Interviewer: What is the target, and what does the starting design look like?

Designer: The target is Cys-tRNA(Pro)/Cys-tRNA(Cys) deacylase from bacteria, an enzyme that removes cysteine wrongly loaded onto tRNA. The binder is a 65-residue helical minibinder. Here are the two chains, each numbered from its first residue.

Target: MPPKKTNAARLLDELGIGYELHEAPYDEADLSATAMARSLGVPVEEVFKTLVVRGDKTGVLEVCVPGAAELNLKELAAVSGNKHVEMVPLKEVQPLTGYIRGGCSPLAGKKHYPVFVDESAILHERIYVSAGHRGVQLRLAPDDLLRAVEGTYAAIARY

Starting binder: MSEEEEEEELRRAAERLLKYYERKGDVRRAELVRRLIDEGIFDEVDELEELVPPLVSFMRRVRRR

Computed backbone of the complex, before any changes:
């Protein structure tokens, strides 16, 4: 049974970008990208989590990194033109993006923010990112994601 | 997946990364990736791991299958 189309998927339709929409079981006790990769039955390196950060010069940024990787804050600061960046507190994510924990998409949020995607995405023909709902993932080419969010590739993940 | 399919997957991934580094003008990283594609070189694994760590991780994952 196909999952319901989300705002993120509708944006991709408007842009003429191909994608697959995948739904998989999730556990509210473990909303990690690693758990989602396991539930989907796909390599965790292909599942990208979206994190919200705040830079001292730019304000809010969104970043996509592999689910098992950590964000390299020092590298993000350097490539984004900030002296310092910090993770946005979880309570602020929904007000800033319109998305809930475990359902944060880089696409079609409440407001457009600059998006950085870890350049390891380039290694994959397709990657998974949240479609904006828990348990629902978009699968698309990394270059297409970059185009849709008008984003930048950068080496921002720590493995 | 056969060994031929694994090597083709690695080649395609490396080619995408090479084009990216060429577009960025990152000559050093582009040269390392090109040598991997053309020669399959492991003599420079330490340098590749330092400058292009996700490619090394990708290689190890693909060959583990």
């Amino acid at each position: 049974m196909p999952p319901k189309k989300t705002n993120a998927a509708r944006l991709l339709d408007e842009l003429g970008i191909g994608y697959e929409l995948h739904e998989a079981p999730y556990d509210e006790a473990d909303l990690s990208a690693t758990a989602m990769a396991r539930s989907l039955g796909v390599p965790v390196e292909e599942v990208f989590k979206t994190l919200v950060v705040r830079g001292d010069k730019t304000g809010v940024l969104e970043v996509c990194v592999p689910g098992a990787a950590e964000l390299n804050l020092k590298e993000l600061a350097a490539v984004s033109g900030n002296k310092h960046v910090e993770m946005v507190p979880l309570k602020e994510v929904q007000p800033l993006t319109g998305y809930i924990r475990g359902g944060c998409s880089p696409l079609a949020g409440k407001k457009h923010y600059p998006v950085f995607v870890d350049e390891s995405a380039i290694l994959h023909e397709r990657i998974y990112v949240s479609a904006g709902h828990r348990g629902v993932q978009l699968r698309l080419a990394p270059d297409d994601l970059l185009r849709a969010v008008e984003g930048t590739y950068a080496a921002i993940a720590r493995y | 997946m056969s060994e031929e399919e694994e090597e083709e997957e690695l080649r395609r991934a490396a080619e995408r990364l090479l084009k990216y580094y060429e577009r960025k003008g990152d000559v050093r990283r582009a040269e390392l990736v090109r040598r991997l594609i053309d020669e399959g070189i492991f003599d420079e694994v330490d340098e590749l791991e330092e400058l292009v760590p996700p490619l090394v991780s990708f290689m190890r994952r693909v060959r583990r299958r």

Interviewer: How does that binder sit?

Designer: Two of its helices do the work. On helix 1, R12 pairs with the target's E125, R16 hydrogen-bonds to the backbone of I122 and L123, A13 and L17 cover the same nonpolar patch, and Y20 and Y21 reach E119. On helix 4, P54 touches S120 and Y159, F58 lies on L123 and H124, and R61 forms a salt bridge with E45. All of this comes from modelled structures, so every effect on binding discussed here is a prediction, not a measurement.

Interviewer: Start with the double mutant L17V/F58M, which trims one nonpolar residue on each helix. Affinity-enhancing, affinity-reducing or affinity-neutral?

Designer: Affinity-reducing, by a large predicted margin, so the incumbent stays. L17 touches the target's I122 and L123; V17 keeps only I122. F58 covers L123 and H124, while M58 holds no lasting contact. The likely reason is lost nonpolar contact, though the pair can't say which mutation costs more.

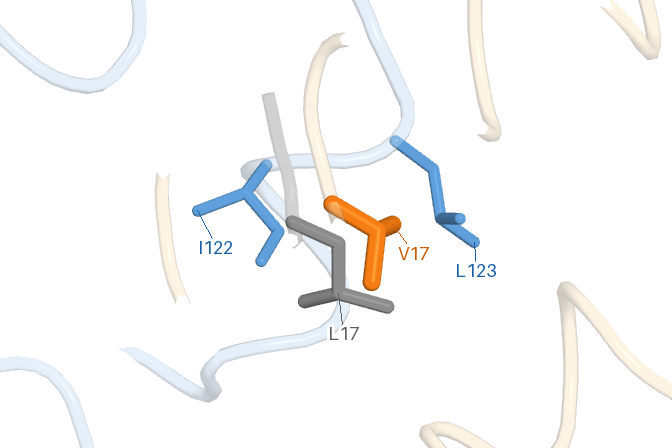
Close-up of L17V, with the old side chain in gray, the new one in orange and the target's I122 and L123 in blue. Here and below, any dashes link polar atoms that lie close in one sampled model; the discussion ignores those that don't recur across predictions.

Interviewer: Now P54S, at the start of helix 4. Is that mutant a stronger binder than the incumbent, or a weaker one?

Designer: Neither; it is predicted to bind equivalently, and the incumbent stays. S54 touches the target's S120 and Y159 just as P54 does. On helix 1, Y20 loses its hydrogen bond to E119 while Y21 gains contact with that residue. A small side chain seems to be enough here.

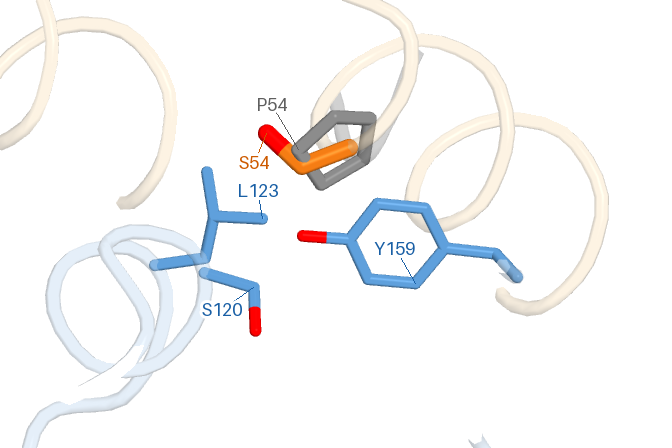
Close-up of P54S beside the target's S120, L123 and Y159.

Interviewer: S57A/R61A puts two alanines on helix 4, and one replaces the arginine paired with E45. Does it hurt binding?

Designer: No, it is predicted to help, and both mutations carry forward into a new incumbent. S57 has no steady contact, whereas A57 touches the target's Y159. A61 gives up the salt bridge but still rests against E45. Elsewhere, K24 pairs with E119 and P53 reaches Y159. Small nonpolar side chains may suit this closely packed stretch, but the pair doesn't divide the credit.

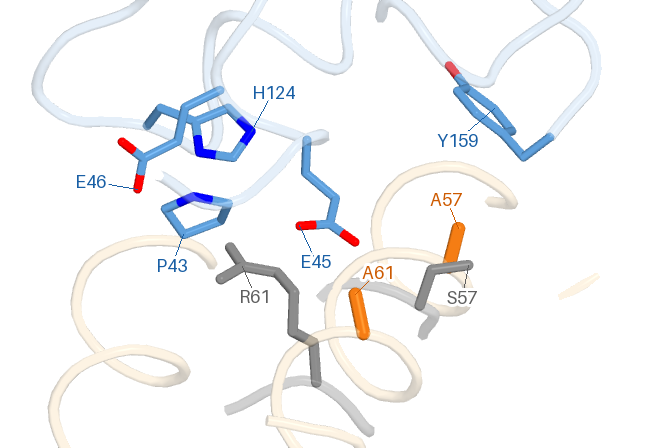
Close-up of R61A and S57A with the target's P43, E45, E46, H124 and Y159.

Interviewer: Back on helix 1, L17E/Y20F adds a negative charge and removes a hydroxyl. Does this mutant gain or lose affinity compared with the incumbent?

Designer: It loses affinity, by a large predicted margin, and the incumbent stays. L17 sits on I122 and L123, and Y20 touches E119, I122 and Y153 while hydrogen-bonding to E119. The model can't place the mutant reliably, so there are no new contacts to compare. A charged E17 would be a poor match for that nonpolar patch, which may be part of the reason.

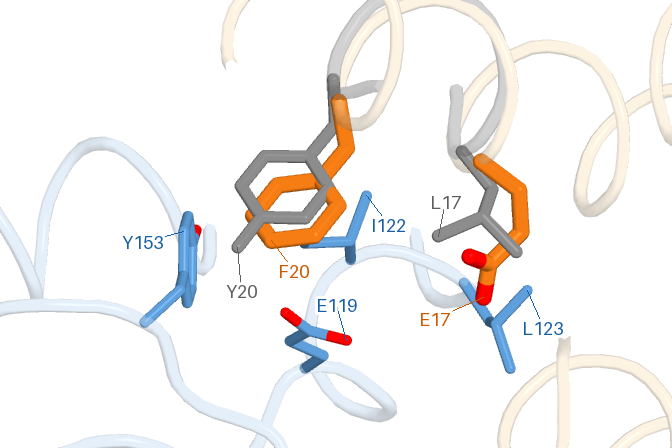
Close-up of Y20F and L17E, with the variant laid onto the earlier design's pose, near the target's E119, I122, L123 and Y153.

Interviewer: L17M on its own swaps one nonpolar side chain for another. Should it be considered a downgrade from the incumbent?

Designer: No, it is essentially a lateral move in the predictions, so the incumbent stays. M17 keeps the contacts with the target's I122 and L123 and adds E119. Methionine is nonpolar and about as large as leucine, which probably explains why it is tolerated.

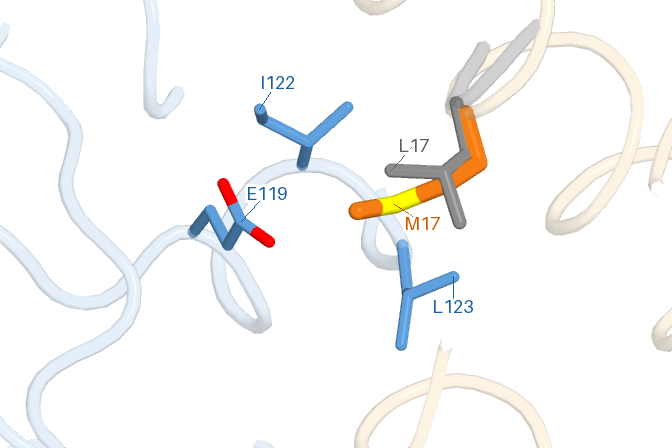
Close-up of L17M against the target's E119, I122 and L123.

Interviewer: P53G strips the side chain from the residue just before P54. Is it worth synthesizing if the goal is tighter binding?

Designer: No, it is expected to bind far worse, and the incumbent stays. P53 touches the target's Y159; G53 touches nothing steadily, and neighbouring P54 loses Y159 as well. Glycine has no side chain to offer that aromatic ring, and its flexibility may also loosen the start of the helix.

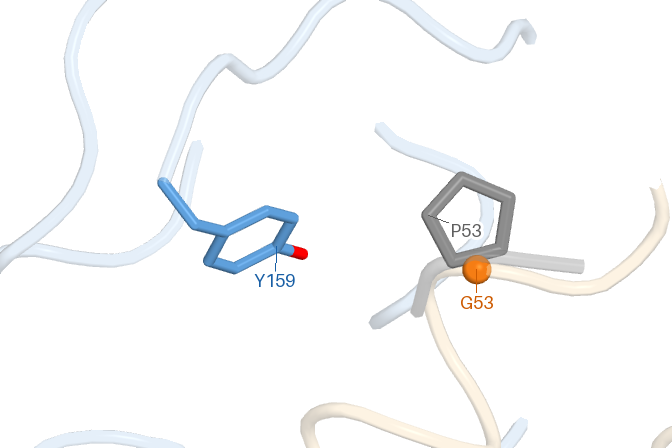
Close-up of P53G near the target's Y159.

Interviewer: Y20F/A61V removes the Y20 hydroxyl and enlarges A61. How would you categorise it: enhancing, reducing or neutral?

Designer: Affinity-reducing, with a large predicted drop, so the incumbent stays. F20 still touches the target's E119, I122 and Y153 but can't make the hydrogen bond to E119. V61 stays against E45, and R64 gains a salt bridge with E45. The lost hydrogen bond is a plausible cause, but the extra bulk at 61 could contribute too.

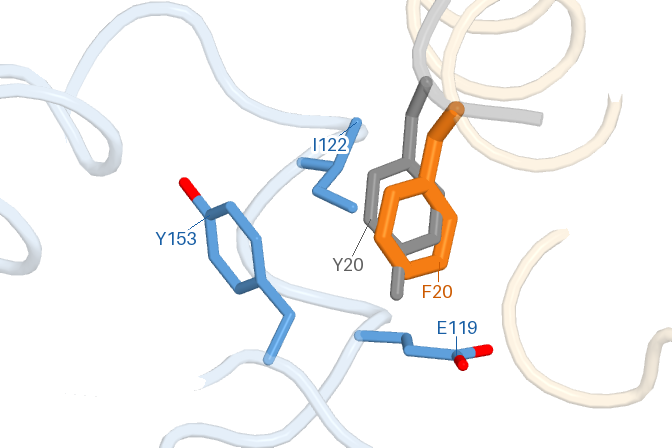
Close-up of Y20F with the target's E119, I122 and Y153.

Interviewer: R16E reverses the charge in the middle of helix 1. A stronger binder than the incumbent, or a weaker one?

Designer: A much weaker one, by prediction, and the incumbent stays. R16 hydrogen-bonds to the backbone of the target's I122 and L123 and touches I122, H124 and E125. E16 keeps only a faint contact with I122. New salt bridges from R64 to E45 and R65 to E46 don't make up for it. A negative side chain facing the target's E125 should be repelled, which fits the size of the loss.

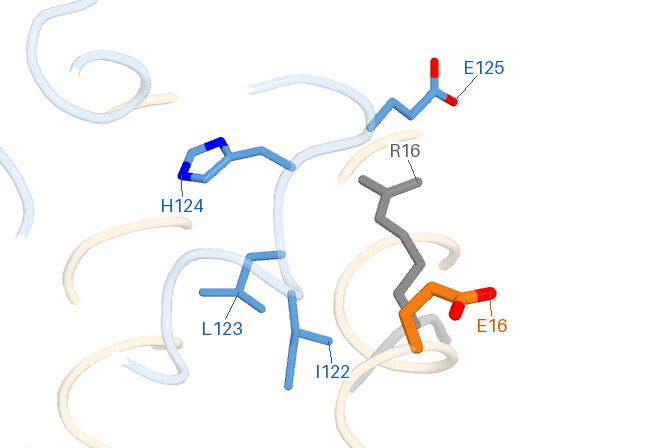
Close-up of R16E with the target's I122, L123, H124 and E125.

Interviewer: P54K puts a long, positively charged side chain where P54 meets S120 and Y159. Does it hurt binding?

Designer: Yes, the predicted loss is large, and the incumbent stays. K54 has no steady contact with the target, and R16 also loses its contact with I122. Lysine is probably too long and too polar for a spot that accepts something small.

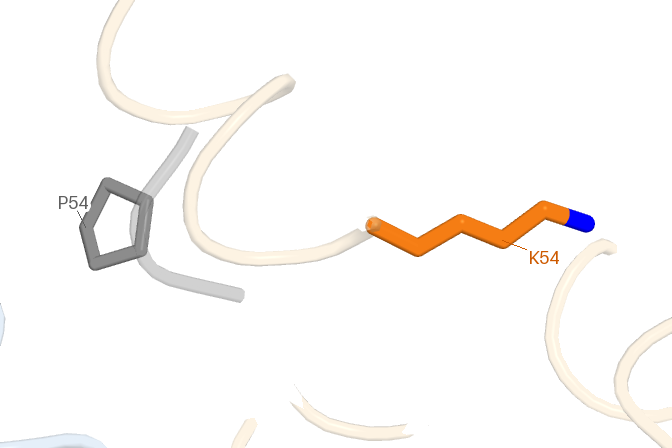
Close-up of P54K, with the old binder laid onto the new pose and no target residue close enough to be drawn.

Interviewer: A61R restores the starting arginine while A57 stays in place. Does the mutant gain or lose affinity compared with the incumbent?

Designer: It is predicted to lose affinity, plainly but not drastically, and the incumbent stays. R61 regains its salt bridge with the target's E45, yet R16 loses contact with I122 and H124, and P53 loses Y159. The larger side chain may disturb packing nearby. This mutant isolates position 61: with A57 present, alanine is favored over arginine.

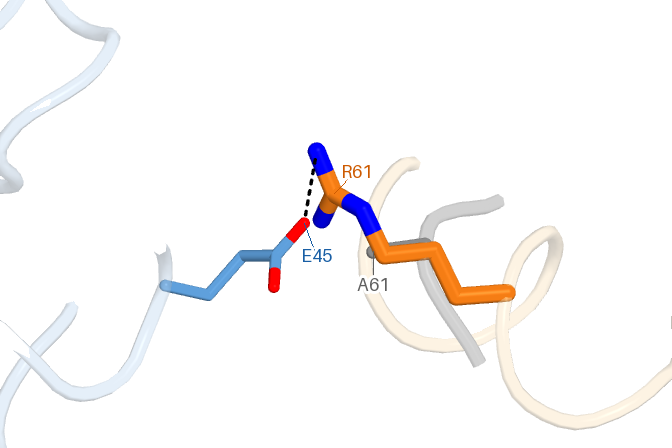
Close-up of A61R beside the target's E45.

Interviewer: R16H/P53Y changes both helices, with a smaller ring at 16 and a larger one at 53. A downgrade from the incumbent?

Designer: Yes, a severe downgrade in the predictions, and the incumbent stays. H16 touches the target's L123 and E125 but loses the backbone hydrogen bonds. Y53 leaves Y159 for A155 and the backbone of A157. The whole binder shifts, and Y20 and K24 lose E119. Y53 may be too bulky for P53's place, but the two mutations can't be separated.

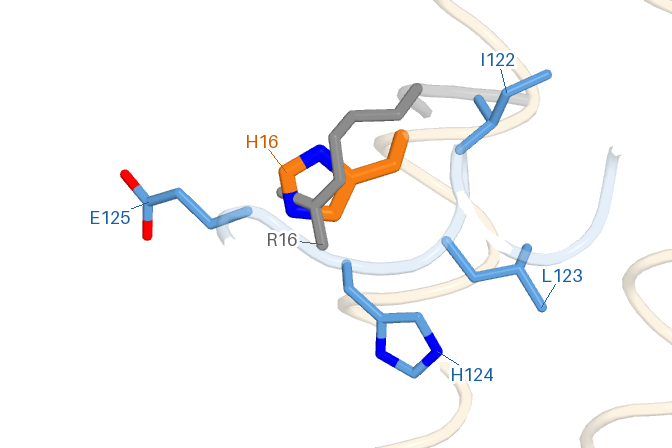
Close-up of R16H with the target's I122, L123, H124 and E125.

Interviewer: R65Y replaces the last residue, in the loop after helix 4. Is it worth synthesizing for tighter binding?

Designer: No, it probably binds worse, by a plain predicted margin, so the incumbent stays. R65 rests on the target's P43 and forms a salt bridge with E45. Y65 keeps P43 but has no charge to pair with E45, which is the likely cost.

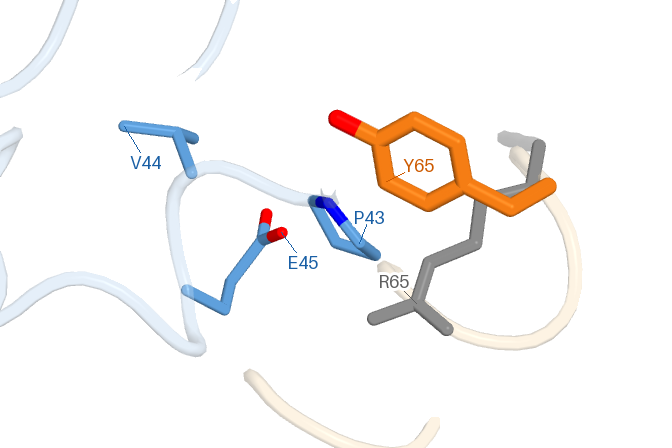
Close-up of R65Y with the target's P43, V44 and E45.

Interviewer: Y20V/F58Q removes an aromatic ring from each helix. Enhancing, reducing or neutral?

Designer: Affinity-reducing, again by a large predicted margin, and the incumbent stays. V20 keeps I122 but loses the target's E119 and Y153. Q58 keeps L123 and loses H124. Y21 does pick up a hydrogen bond to E119. Less aromatic and nonpolar surface is the probable reason, with the blame shared between the two.

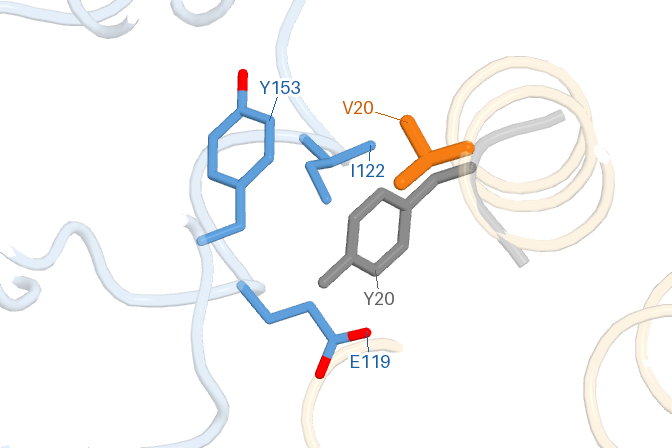
Close-up of Y20V with the target's E119, I122 and Y153.

Interviewer: P54S again, this time on the incumbent carrying A57 and A61. Stronger or weaker?

Designer: A stronger binder, by a plain predicted margin, so S54 carries forward into a new incumbent. S54 still touches the target's S120 and Y159. The hydrogen bond to E119 passes from Y20 to Y21, and K24 loses its salt bridge there. These contacts don't explain why the mutation helps now when it was neutral on the starting design.

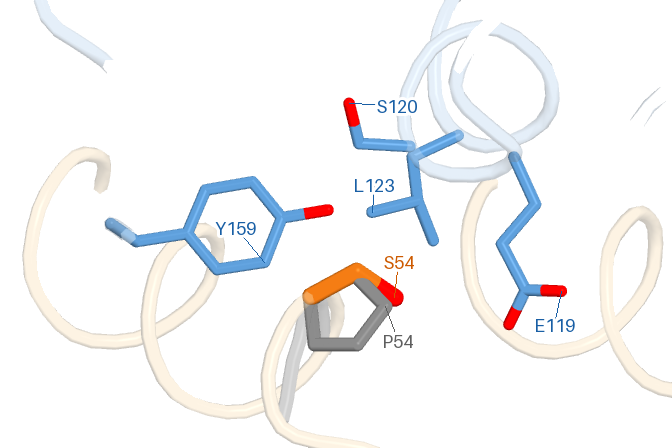
Close-up of P54S with the target's E119, S120, L123 and Y159.

Interviewer: R12F/R16F turns both helix 1 arginines into aromatic residues. Does that hurt binding?

Designer: Yes, with a large predicted loss, and the incumbent stays. R12 and R16 both pair with the target's E125, and R16 also hydrogen-bonds to the backbone of I122 and L123. The mutant has no reliable modelled pose, so its contacts can't be read. Phenylalanine can't replace either the charge or the hydrogen bonds, which probably matters.

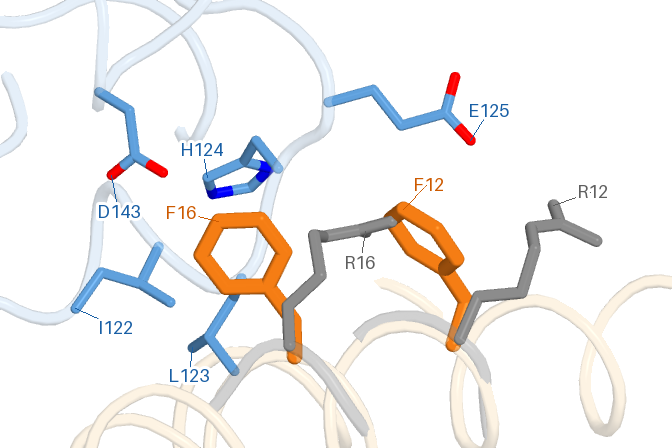
Close-up of R16F and R12F, with the variant laid onto the earlier design's pose, near the target's I122, L123, H124, E125 and D143.

Interviewer: L17M/D46E pairs the methionine with a slightly longer acid on helix 3. Does it gain or lose affinity?

Designer: Neither; affinity is predicted to be conserved, and the incumbent stays. M17 keeps the target's L123 but not I122, while Y20 regains its hydrogen bond to E119. Binder residue 46 has no steady contact in either form, and its charge is unchanged.

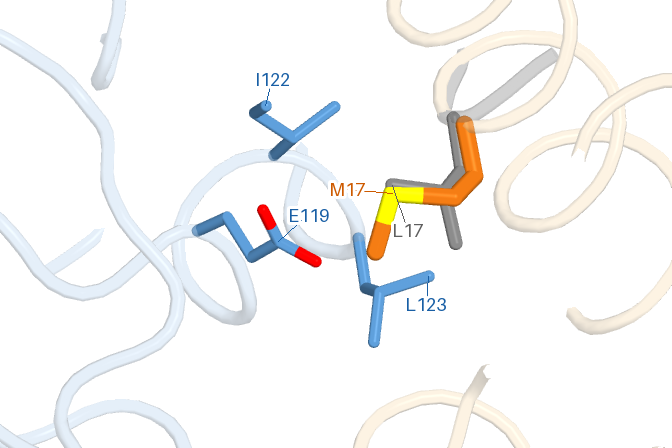
Close-up of L17M with the target's E119, I122 and L123.

Interviewer: R29K, on helix 2, keeps the positive charge. A downgrade from the incumbent?

Designer: No, a lateral move by prediction, so the incumbent stays. Neither R29 nor K29 touches the target steadily, so a neutral result is unsurprising.

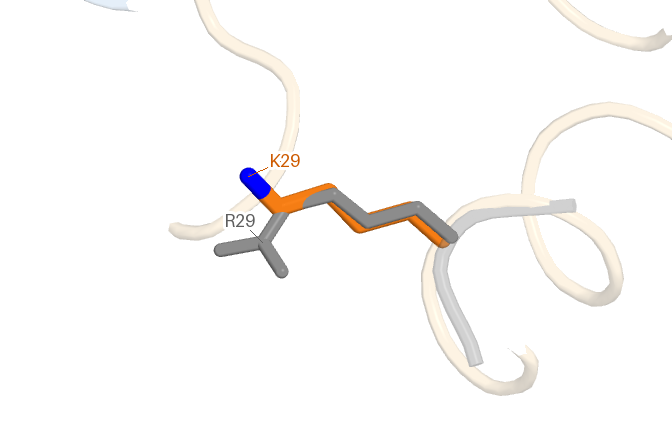
Close-up of R29K, with no target residue close enough to be drawn.

Interviewer: L17M/F58L changes the nonpolar residues on both helices. Worth synthesizing for tighter binding?

Designer: Probably not; predicted binding looks unchanged, and the incumbent stays. M17 covers the target's E119, I122 and L123. L58 keeps L123 and swaps H124 for E45, while L55 also reaches L123. One drawback is that the binder's E9 comes near the target's E46, a like charge. Overall, nonpolar contact seems to be preserved.

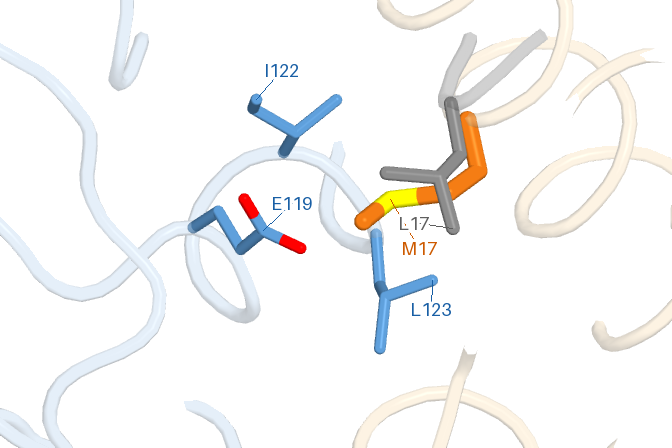
Close-up of L17M with the target's E119, I122 and L123.

Interviewer: R23F/A61L adds an aromatic residue on helix 1 and bulk at 61. Enhancing, reducing or neutral?

Designer: Affinity-reducing, by a plain predicted margin, so the incumbent stays. Neither R23 nor F23 touches the target steadily. L61 remains against E45, but R65 loses its contact with P43. Crowding from the larger L61 is one possible reason, though R23F can't be ruled out.

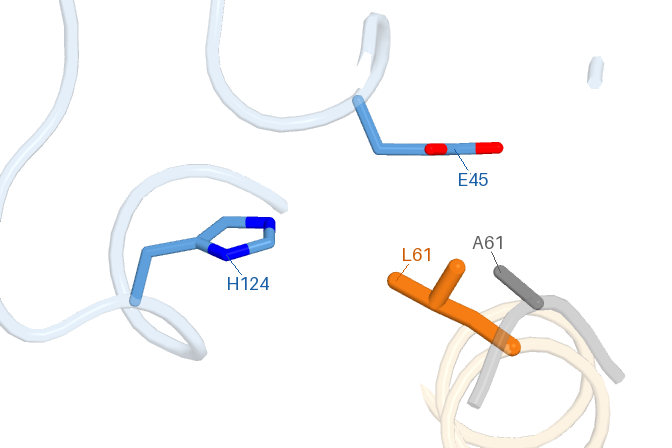
Close-up of A61L with the target's E45 and H124.

Interviewer: So which design ends up best?

Designer: The starting binder with P54S, S57A and R61A, which is predicted to bind far better than the start.

Final binder: MSEEEEEEELRRAAERLLKYYERKGDVRRAELVRRLIDEGIFDEVDELEELVPSLVAFMRAVRRR

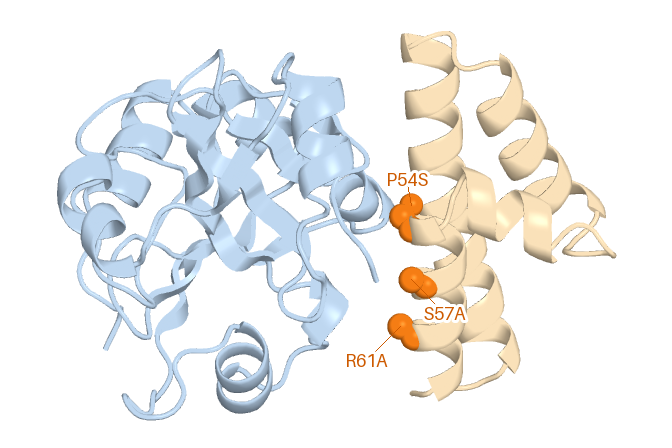
The whole final complex, with the target in pale blue, the binder in pale orange and the side chains that differ from the start as orange spheres.

Interviewer: What does this target want from a binder?

Designer: On helix 1, the predictions favor positive charge facing the target's E125. R16 is the clearest case, since reversing its charge alone is very costly; R12 was only tested together with R16. Position 17 wants a long nonpolar side chain: leucine and methionine are equivalent, while valine and glutamate appear only in losing pairs. Y20 is best kept, although each of its replacements also came with a partner.

Interviewer: And helix 4?

Designer: Keep P53 against Y159, and keep 54 small: serine or proline, not lysine. A57 belongs to a winning pair but was never tested alone. At 58, phenylalanine is the safe choice, and leucine holds up alongside M17; methionine and glutamine appear only in losing pairs. Position 61 favors alanine over arginine, and valine and leucine there also sit in losing pairs. Just past the helix, R65 is the better partner for E45. The things to avoid are negative charge near E125, bulk where helix 4 packs closely, and the assumption that every added salt bridge helps.